# Reshaping a minibinder against a Methanohalobium receiver protein

A phenylalanine flanked by leucines and a methionine gives one helix of the target a greasy face, with acidic residues close by. The target is a response regulator receiver protein from Methanohalobium, possibly just one domain of it, and the binder is a helical minibinder of 84 residues.

Target sequence: MFKSAYCSGCVMHNILVIEDNKLNRQLMNDFIELIDSDSYNIINVENGLEALKKVDYYKLDLILLDIQLPLIDGLELLSKFKEKPNVKNTPIIAVTAYAMEGDREKFLNAGCDEYLPKPLDVDDFEDKIKKFLD

Starting binder: QSADDFIDRLFDIAKKYKFDKKVIDKIKFFRKIIEEQKSLETKIILFFEIYLYFKEVIKENGVDSRAAMKDLLKVFQEVLQQFQ

Here is the predicted structure of the unmutated complex.
């Protein structure tokens, strides 16, 4: 489906979720829906190739990228996004179990605008999502 | 075992938010089925099914649903961490 037409009093933000594991993807979707079930349109993809296709179909307002993707390095995927005019300025939050010193700088240097350490905290998640969408 | 701990936490959520007896009975049913499984993968699938059930119960309840959902998300996330 194409992005929704403009409608007065109806604002939908398109969030791309890139996560290969079905259960983790459902978890991410449920975190987003808890913030606001009416304001977000969630576009789910399982891998980097599908992600690169989907970014051409939607005006994306935010990308949530699980760095631990199979087959394609999450950092390589970031680089490809920055080359695409449609999404080079779209905020990207890295979701990662790697929260050690240096990992944050690594993700930010690769082009992420923020990161979310696993395990996810509902309040931290909400604050960071709203930082880029509100 | 860790399966029993997660089921106990679902009972705690059901008590805290005063869910109907049907919800309690459903948790007891899932506990019995999960305890009969030998496969970790099958247990994870069953945990996901009861998670989806609880999510719908919380939506239908309508009272304190954000707080109940926060508690449920914590339990589900911890289950996923133990099996990865």

Every structure and every effect on binding described here is computed rather than measured. The binder meets the target mainly through its third and fourth helices, and each variant is built on the best design so far.

## 1. R66P and Q77F

The binder with R66P and Q77F should bind the target more avidly than the starting design. On helix 4, Pro66 gives up arginine's salt bridge to the target's Glu126 and hydrogen bond to the Leu34 backbone. Phe77 loses glutamine's backbone hydrogen bond to Leu120 and its contact with Pro119, but keeps Leu27 and Leu120 and adds Met28, Val122 and Phe125. Burying a ring among these nonpolar side chains plausibly outweighs the lost polar bonds, though neither substitution is tested alone. Both are carried forward.

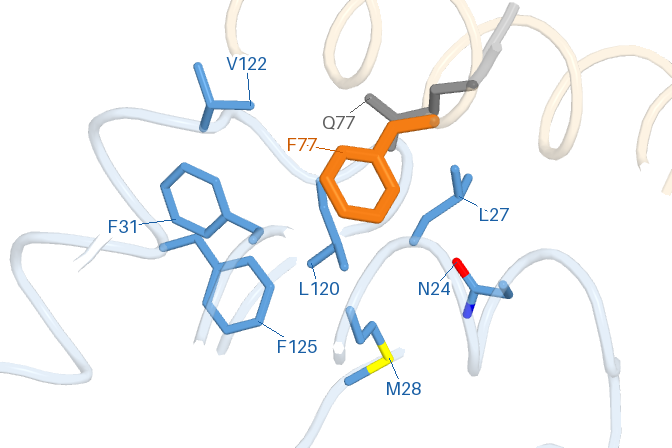
Q77F, with the old side chain in gray, the new one in orange and target residues, including Leu27, Met28 and Phe125, in blue. The close-ups each come from a single predicted structure, whose polar contacts are dashed; the text follows the consensus of the predictions, so the two can differ.

## 2. F77I

Probably, F77I leaves the binder holding the target far less tightly. Isoleucine touches the target's Phe31 and Pro119 instead of the pocket that the ring occupies, and the binder's Tyr51 and Leu73 lose packing too. Being hydrophobic is apparently not enough: a short, branched side chain seems unable to reach as deep. Phe77 stays.

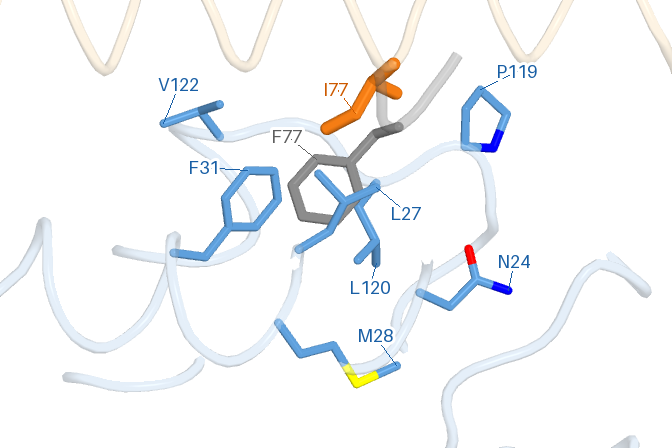
F77I near the target's Leu27, Phe31 and Pro119.

## 3. K70F

Once K70F is in place, the binder is predicted to bind much more loosely. Lys70, on helix 4, packs against the target's Val122 and forms salt bridges with Asp123 and Glu126. Phenylalanine exchanges these for contacts with Phe31 and Leu34, which probably cannot repay the loss of a positive charge beside the acids. Lysine is retained.

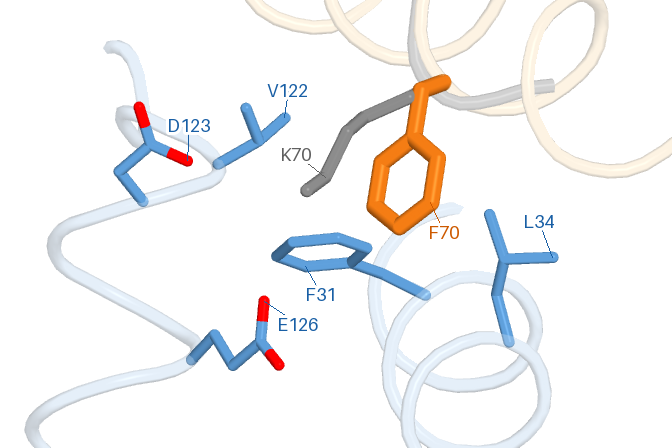
K70F with the target's Phe31, Leu34, Asp123 and Glu126.

## 4. F48Y and F76R

The binder with F48Y and F76R should bind far less avidly than the best design so far. Phe48, on helix 3, lies against the target's Lys22, Leu23 and Gln26, while Phe76, on helix 4, covers Leu27. The variant has no reliable modelled pose, so its contacts are unknown. A charge beside Leu27 could be costly, as could the added hydroxyl at 48. Neither is kept.

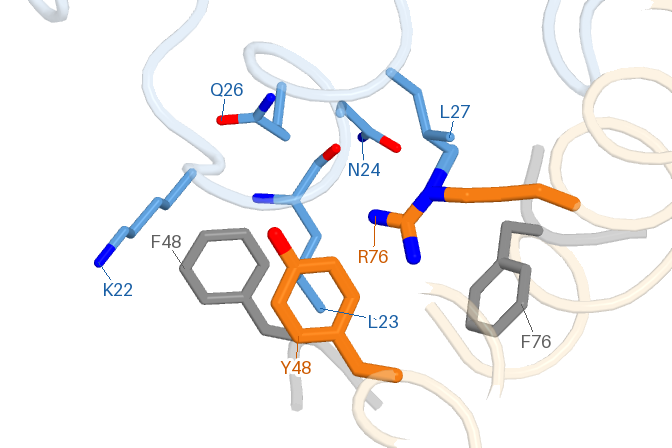
F48Y and F76R beside the target's Lys22, Leu23, Gln26 and Leu27.

## 5. K55L and F77M

Probably, K55L with F77M leaves the binder much more weakly attached. Again the complex cannot be modelled with confidence. Leucine cannot make the salt bridge that Lys55, on helix 3, forms with the target's Asp30, and methionine replaces the pocket's rigid ring with a flexible chain. Either could be responsible, and both are dropped.

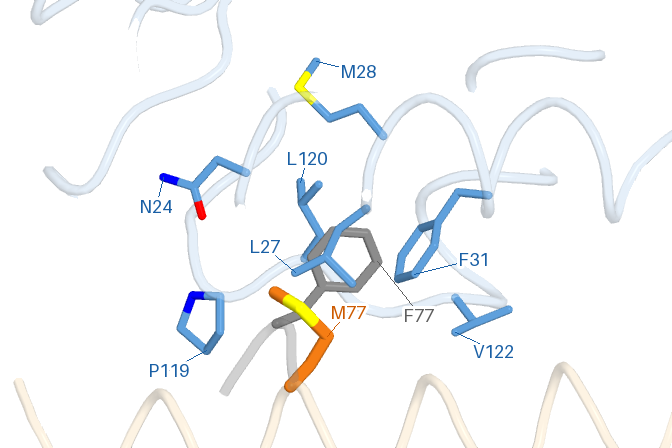
F77M among the target's Leu27, Met28, Leu120 and Val122.

## 6. K70R

With K70R in place, the binder is expected to bind the target more tightly. Arginine preserves lysine's salt bridges to the target's Asp123 and Glu126 and its packing on Val122, and also reaches Phe31. Its long chain and flat, charged tip seem to serve both the greasy and the acidic surface, whereas phenylalanine here serves only the first. Arg70 joins the best design so far.

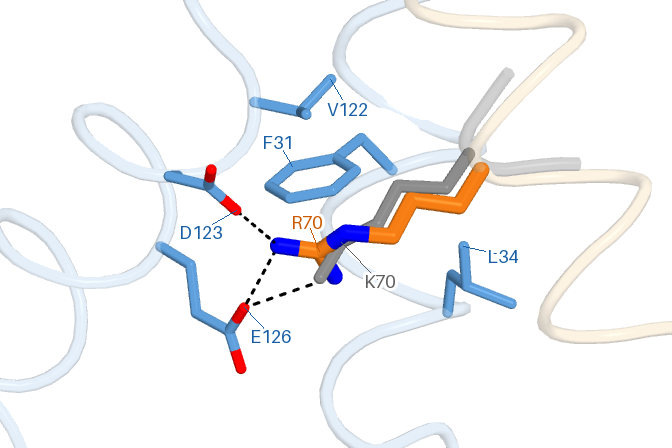
K70R with the target's Phe31, Val122, Asp123 and Glu126.

## 7. I33L

The binder with I33L should bind about as avidly as the best design so far. Position 33 lies on helix 2, and neither isomer makes a lasting contact with the target, so the interface has little reason to respond. Ile33 remains.

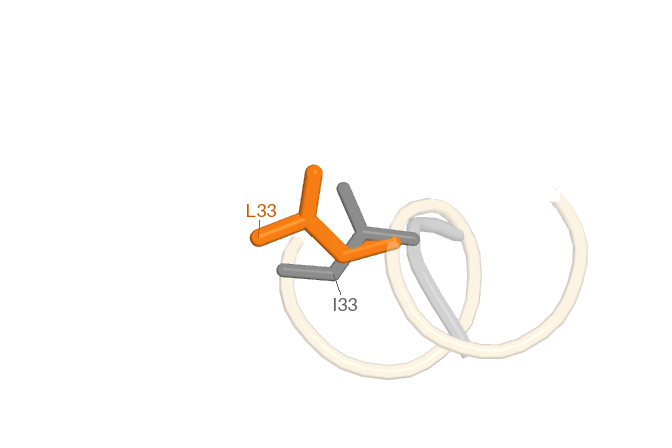
I33L, with no target residue close enough to be drawn.

## 8. L80M and Q81G

Probably, L80M with Q81G leaves the binder gripping the target more tightly. Near the end of helix 4, Met80 touches the target's Leu23 and Asn24 just as leucine does. Gly81 gives up glutamine's packing on Lys118 and only grazes Pro119, while the binder's Arg70 gains Leu34. These contacts do not clearly explain the gain; a flexible methionine and less bulk at 81 may let the helix settle closer. The pair is carried forward.

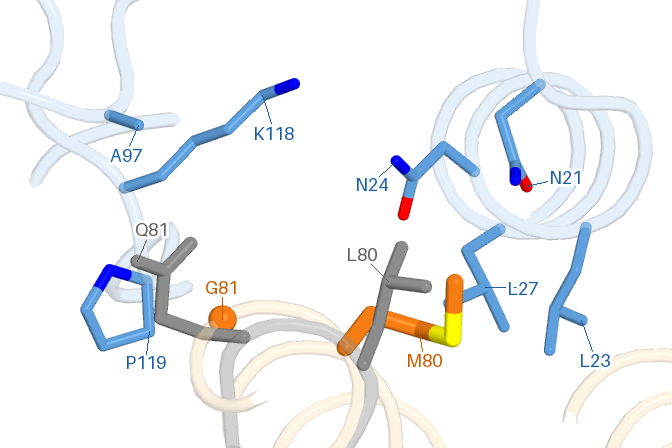
L80M and Q81G near the target's Leu23, Asn24, Lys118 and Pro119.

## 9. F48L and Q84N

Once F48L and Q84N are introduced, the binder is predicted to bind much as before. Leu48 keeps the ring's contacts with the target's Lys22, Leu23 and Gln26, suggesting that aromaticity is optional here. At the binder's tail, the shorter Asn84 holds Ala97 but loses Lys118. Nearby, the binder's Ile44 and Leu52 gain packing while Tyr51 loses some. With no net benefit, neither substitution is kept.

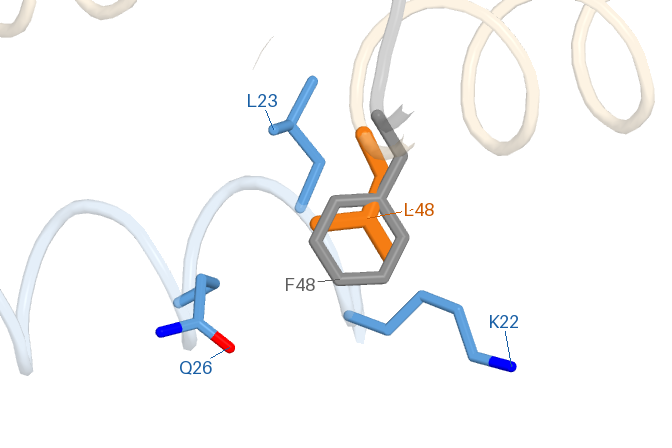
F48L against the target's Lys22, Leu23 and Gln26.

## 10. I44L

The binder with I44L should match the best design so far in binding strength. Either side chain at this helix 3 position merely brushes the target's Asn21 and Leu23, so moving the branch point probably buries little new surface. Ile44 stays.

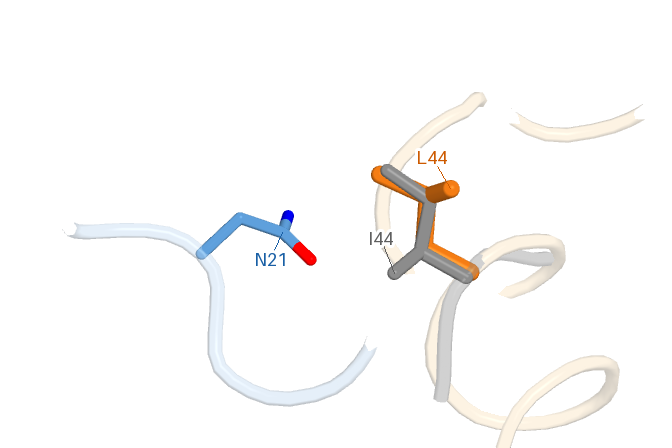
I44L near the target's Asn21.

## 11. F48Y and F77M

Probably, F48Y with F77M leaves the binder far less firmly bound. Tyr48 keeps only the target's Leu23. Met77 touches Leu27, Phe31, Pro119 and Leu120 but misses Met28, Val122 and Phe125, suggesting an underfilled pocket. The binder's Tyr51 also loses packing, and a new salt bridge from its Lys74 to the target's Asp123 does not make up the difference. Both substitutions have now appeared in two damaging pairs, but never alone, and both are discarded.

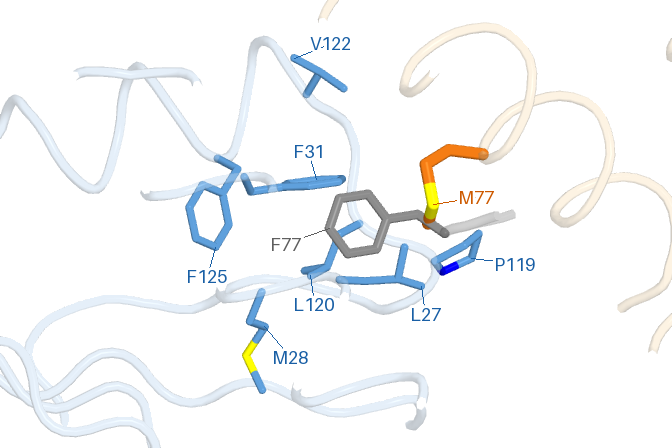
F77M with the target's Leu27, Met28, Phe31, Pro119 and Phe125.

## 12. F47I

After F47I, the binder is expected to bind much more loosely. Phe47, on helix 3, only skims the target's Leu23, and isoleucine makes no stable contact. The larger changes are next door: the binder's Phe48 loses Lys22, and Tyr51 loses Leu23 and Gln26. The ring probably braces helix 3 in its binding position, a role its own contacts would not reveal. Phe47 is retained.

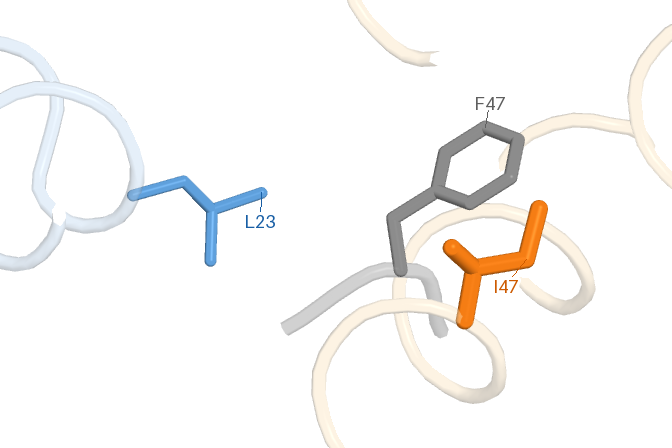
F47I beside the target's Leu23.

## 13. D5E and Q84N

The binder with D5E and Q84N should bind roughly as avidly as the best design so far. Position 5, on helix 1, stays acidic and clear of the target. Asn84 again keeps the target's Ala97 and lets go of Lys118, so that peripheral contact seems to be worth little. Neither change is taken up.

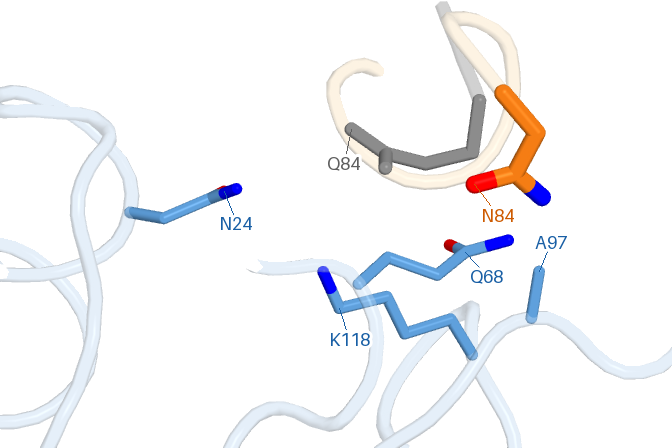
Q84N near the target's Ala97 and Lys118.

## 14. K15R and E41D

Probably, K15R with E41D leaves the binder holding on about as tightly. These substitutions, on helices 1 and 3, conserve charge, and neither position engages the target before or after. Unlike the arginine at 70, Arg15 has no target partner to exploit. The design is left unchanged.

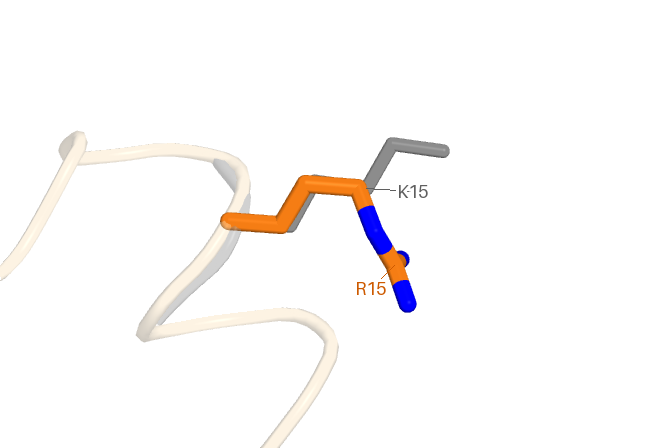
K15R, with no target residue near enough to be shown.

## 15. I44L and F48L

With I44L and F48L together, the binder is predicted to bind about as before. Leu44 still only grazes the target's Asn21 and Leu23, while Leu48 keeps Lys22 and Leu23 but loses Gln26. This supports the idea that a smaller nonpolar side chain suffices at 48, without offering a reason to keep either substitution.

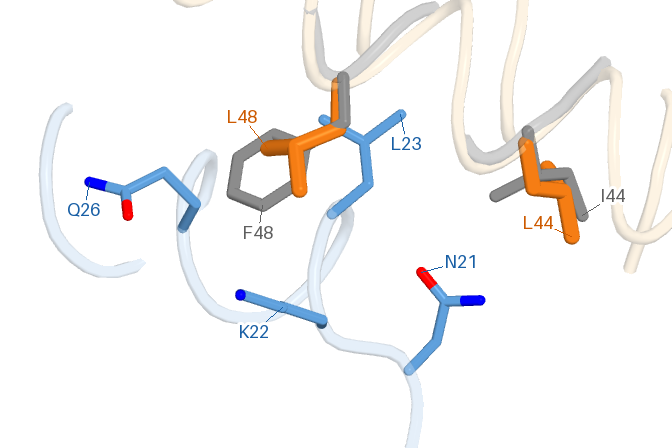
F48L and I44L beside the target's Asn21, Lys22, Leu23 and Gln26.

## 16. F29E

The binder with F29E should bind with much the same strength as the best design so far. Trading a ring for an acid is chemically drastic, but neither has a steady target contact from this spot on helix 2. The result says little about the stability of the binder's own fold, and Phe29 stays.

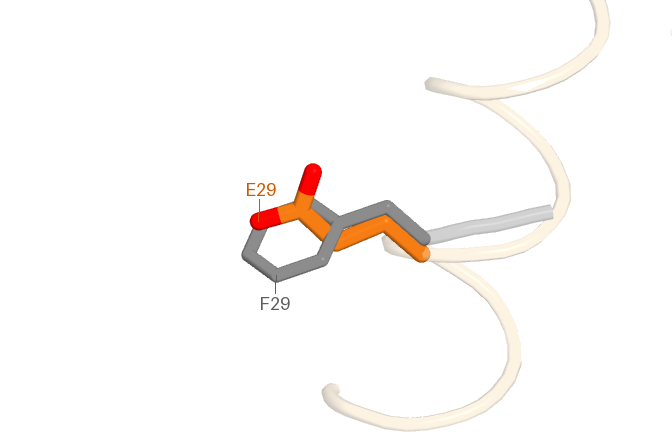
F29E, with no target residue within drawing range.

## 17. F48H and R70K

Probably, F48H with R70K leaves the binder attached about as tightly. His48 packs on the target's Lys22 and Leu23 but not Gln26. Lys70 keeps Val122 and the salt bridge to Asp123, losing Phe31, Leu34 and Glu126. Given arginine's earlier benefit, the contacts do not explain the even result; histidine may compensate, or arginine may matter less in this background. Neither substitution is adopted.

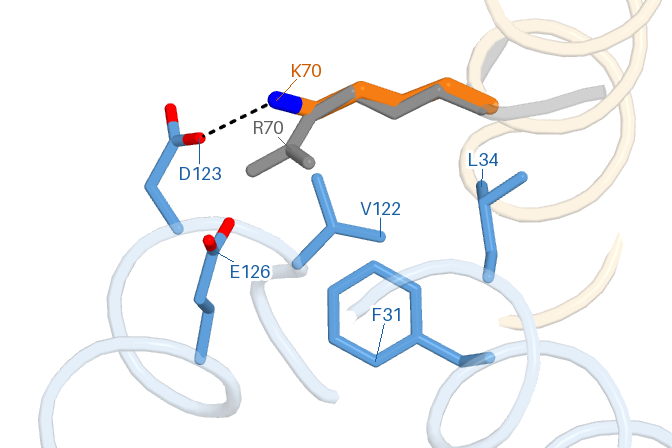
R70K with the target's Phe31, Leu34, Val122, Asp123 and Glu126.

## 18. F77H

Once F77H is made, the binder is expected to bind far more loosely. Phe77 is enclosed by the target's Leu27, Met28, Phe31, Leu120, Val122 and Phe125, whereas the histidine variant yields no trustworthy pose. A smaller, polar ring would probably fill this pocket poorly and find few hydrogen-bond partners there. Phe77 is kept.

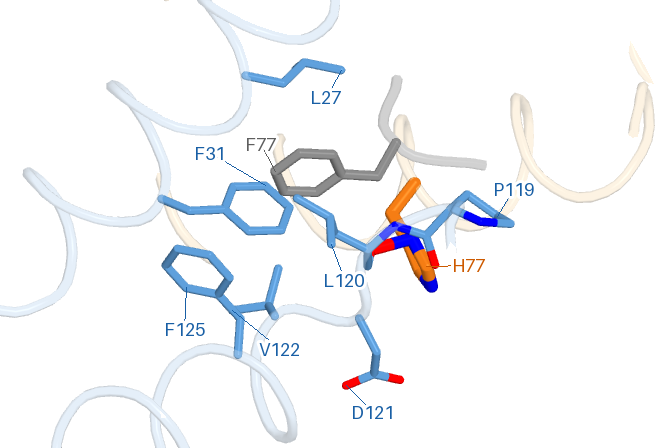
F77H near the target's Leu27, Phe31, Val122 and Phe125.

## What this target wants from a binder

The best design overall is variant 8, which carries R66P, K70R, Q77F, L80M and Q81G. It has a confidently modelled interface and is predicted to bind far more tightly than the starting design.

Final binder: QSADDFIDRLFDIAKKYKFDKKVIDKIKFFRKIIEEQKSLETKIILFFEIYLYFKEVIKENGVDSPAAMRDLLKVFFEVMGQFQ

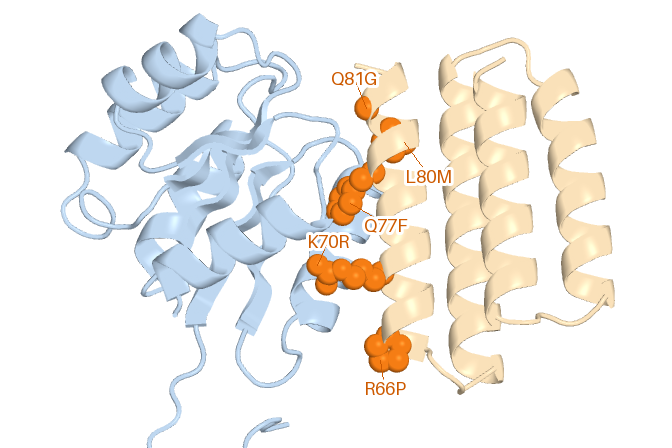
The whole final complex, with the target in pale blue, the binder in pale orange and the side chains that differ from the start as orange spheres.

Above all, the predictions favor phenylalanine at binder position 77, filling the nonpolar pocket lined by the target's Leu27, Met28, Phe31, Leu120, Val122 and Phe125. At 70 they favor a positive charge facing Asp123 and Glu126, with arginine having the edge when compared directly with lysine. Around these anchors, the binder's Met69, Leu73, Phe76 and Met80 cover the target's greasy helix from Leu34 back to Leu23. Met80 is favored together with Gly81, though their separate contributions are unknown.

On helix 3, the modelled interface has Tyr51 hydrogen bonding to the target's Asp30 and Lys55 forming a salt bridge with it, while Phe47 appears to support the helix. Position 48 accepts phenylalanine or leucine, and histidine in the one pairing tried. The changes tried at 5, 15, 29, 33, 41, 44 and 84 make little predicted difference.

The predictions argue against isoleucine or histidine at 77, an uncharged ring at 70 and isoleucine at 47. Tyr48, Leu55, Arg76 and Met77 also deserve caution, although each appears only in pairs that sharply weaken predicted binding.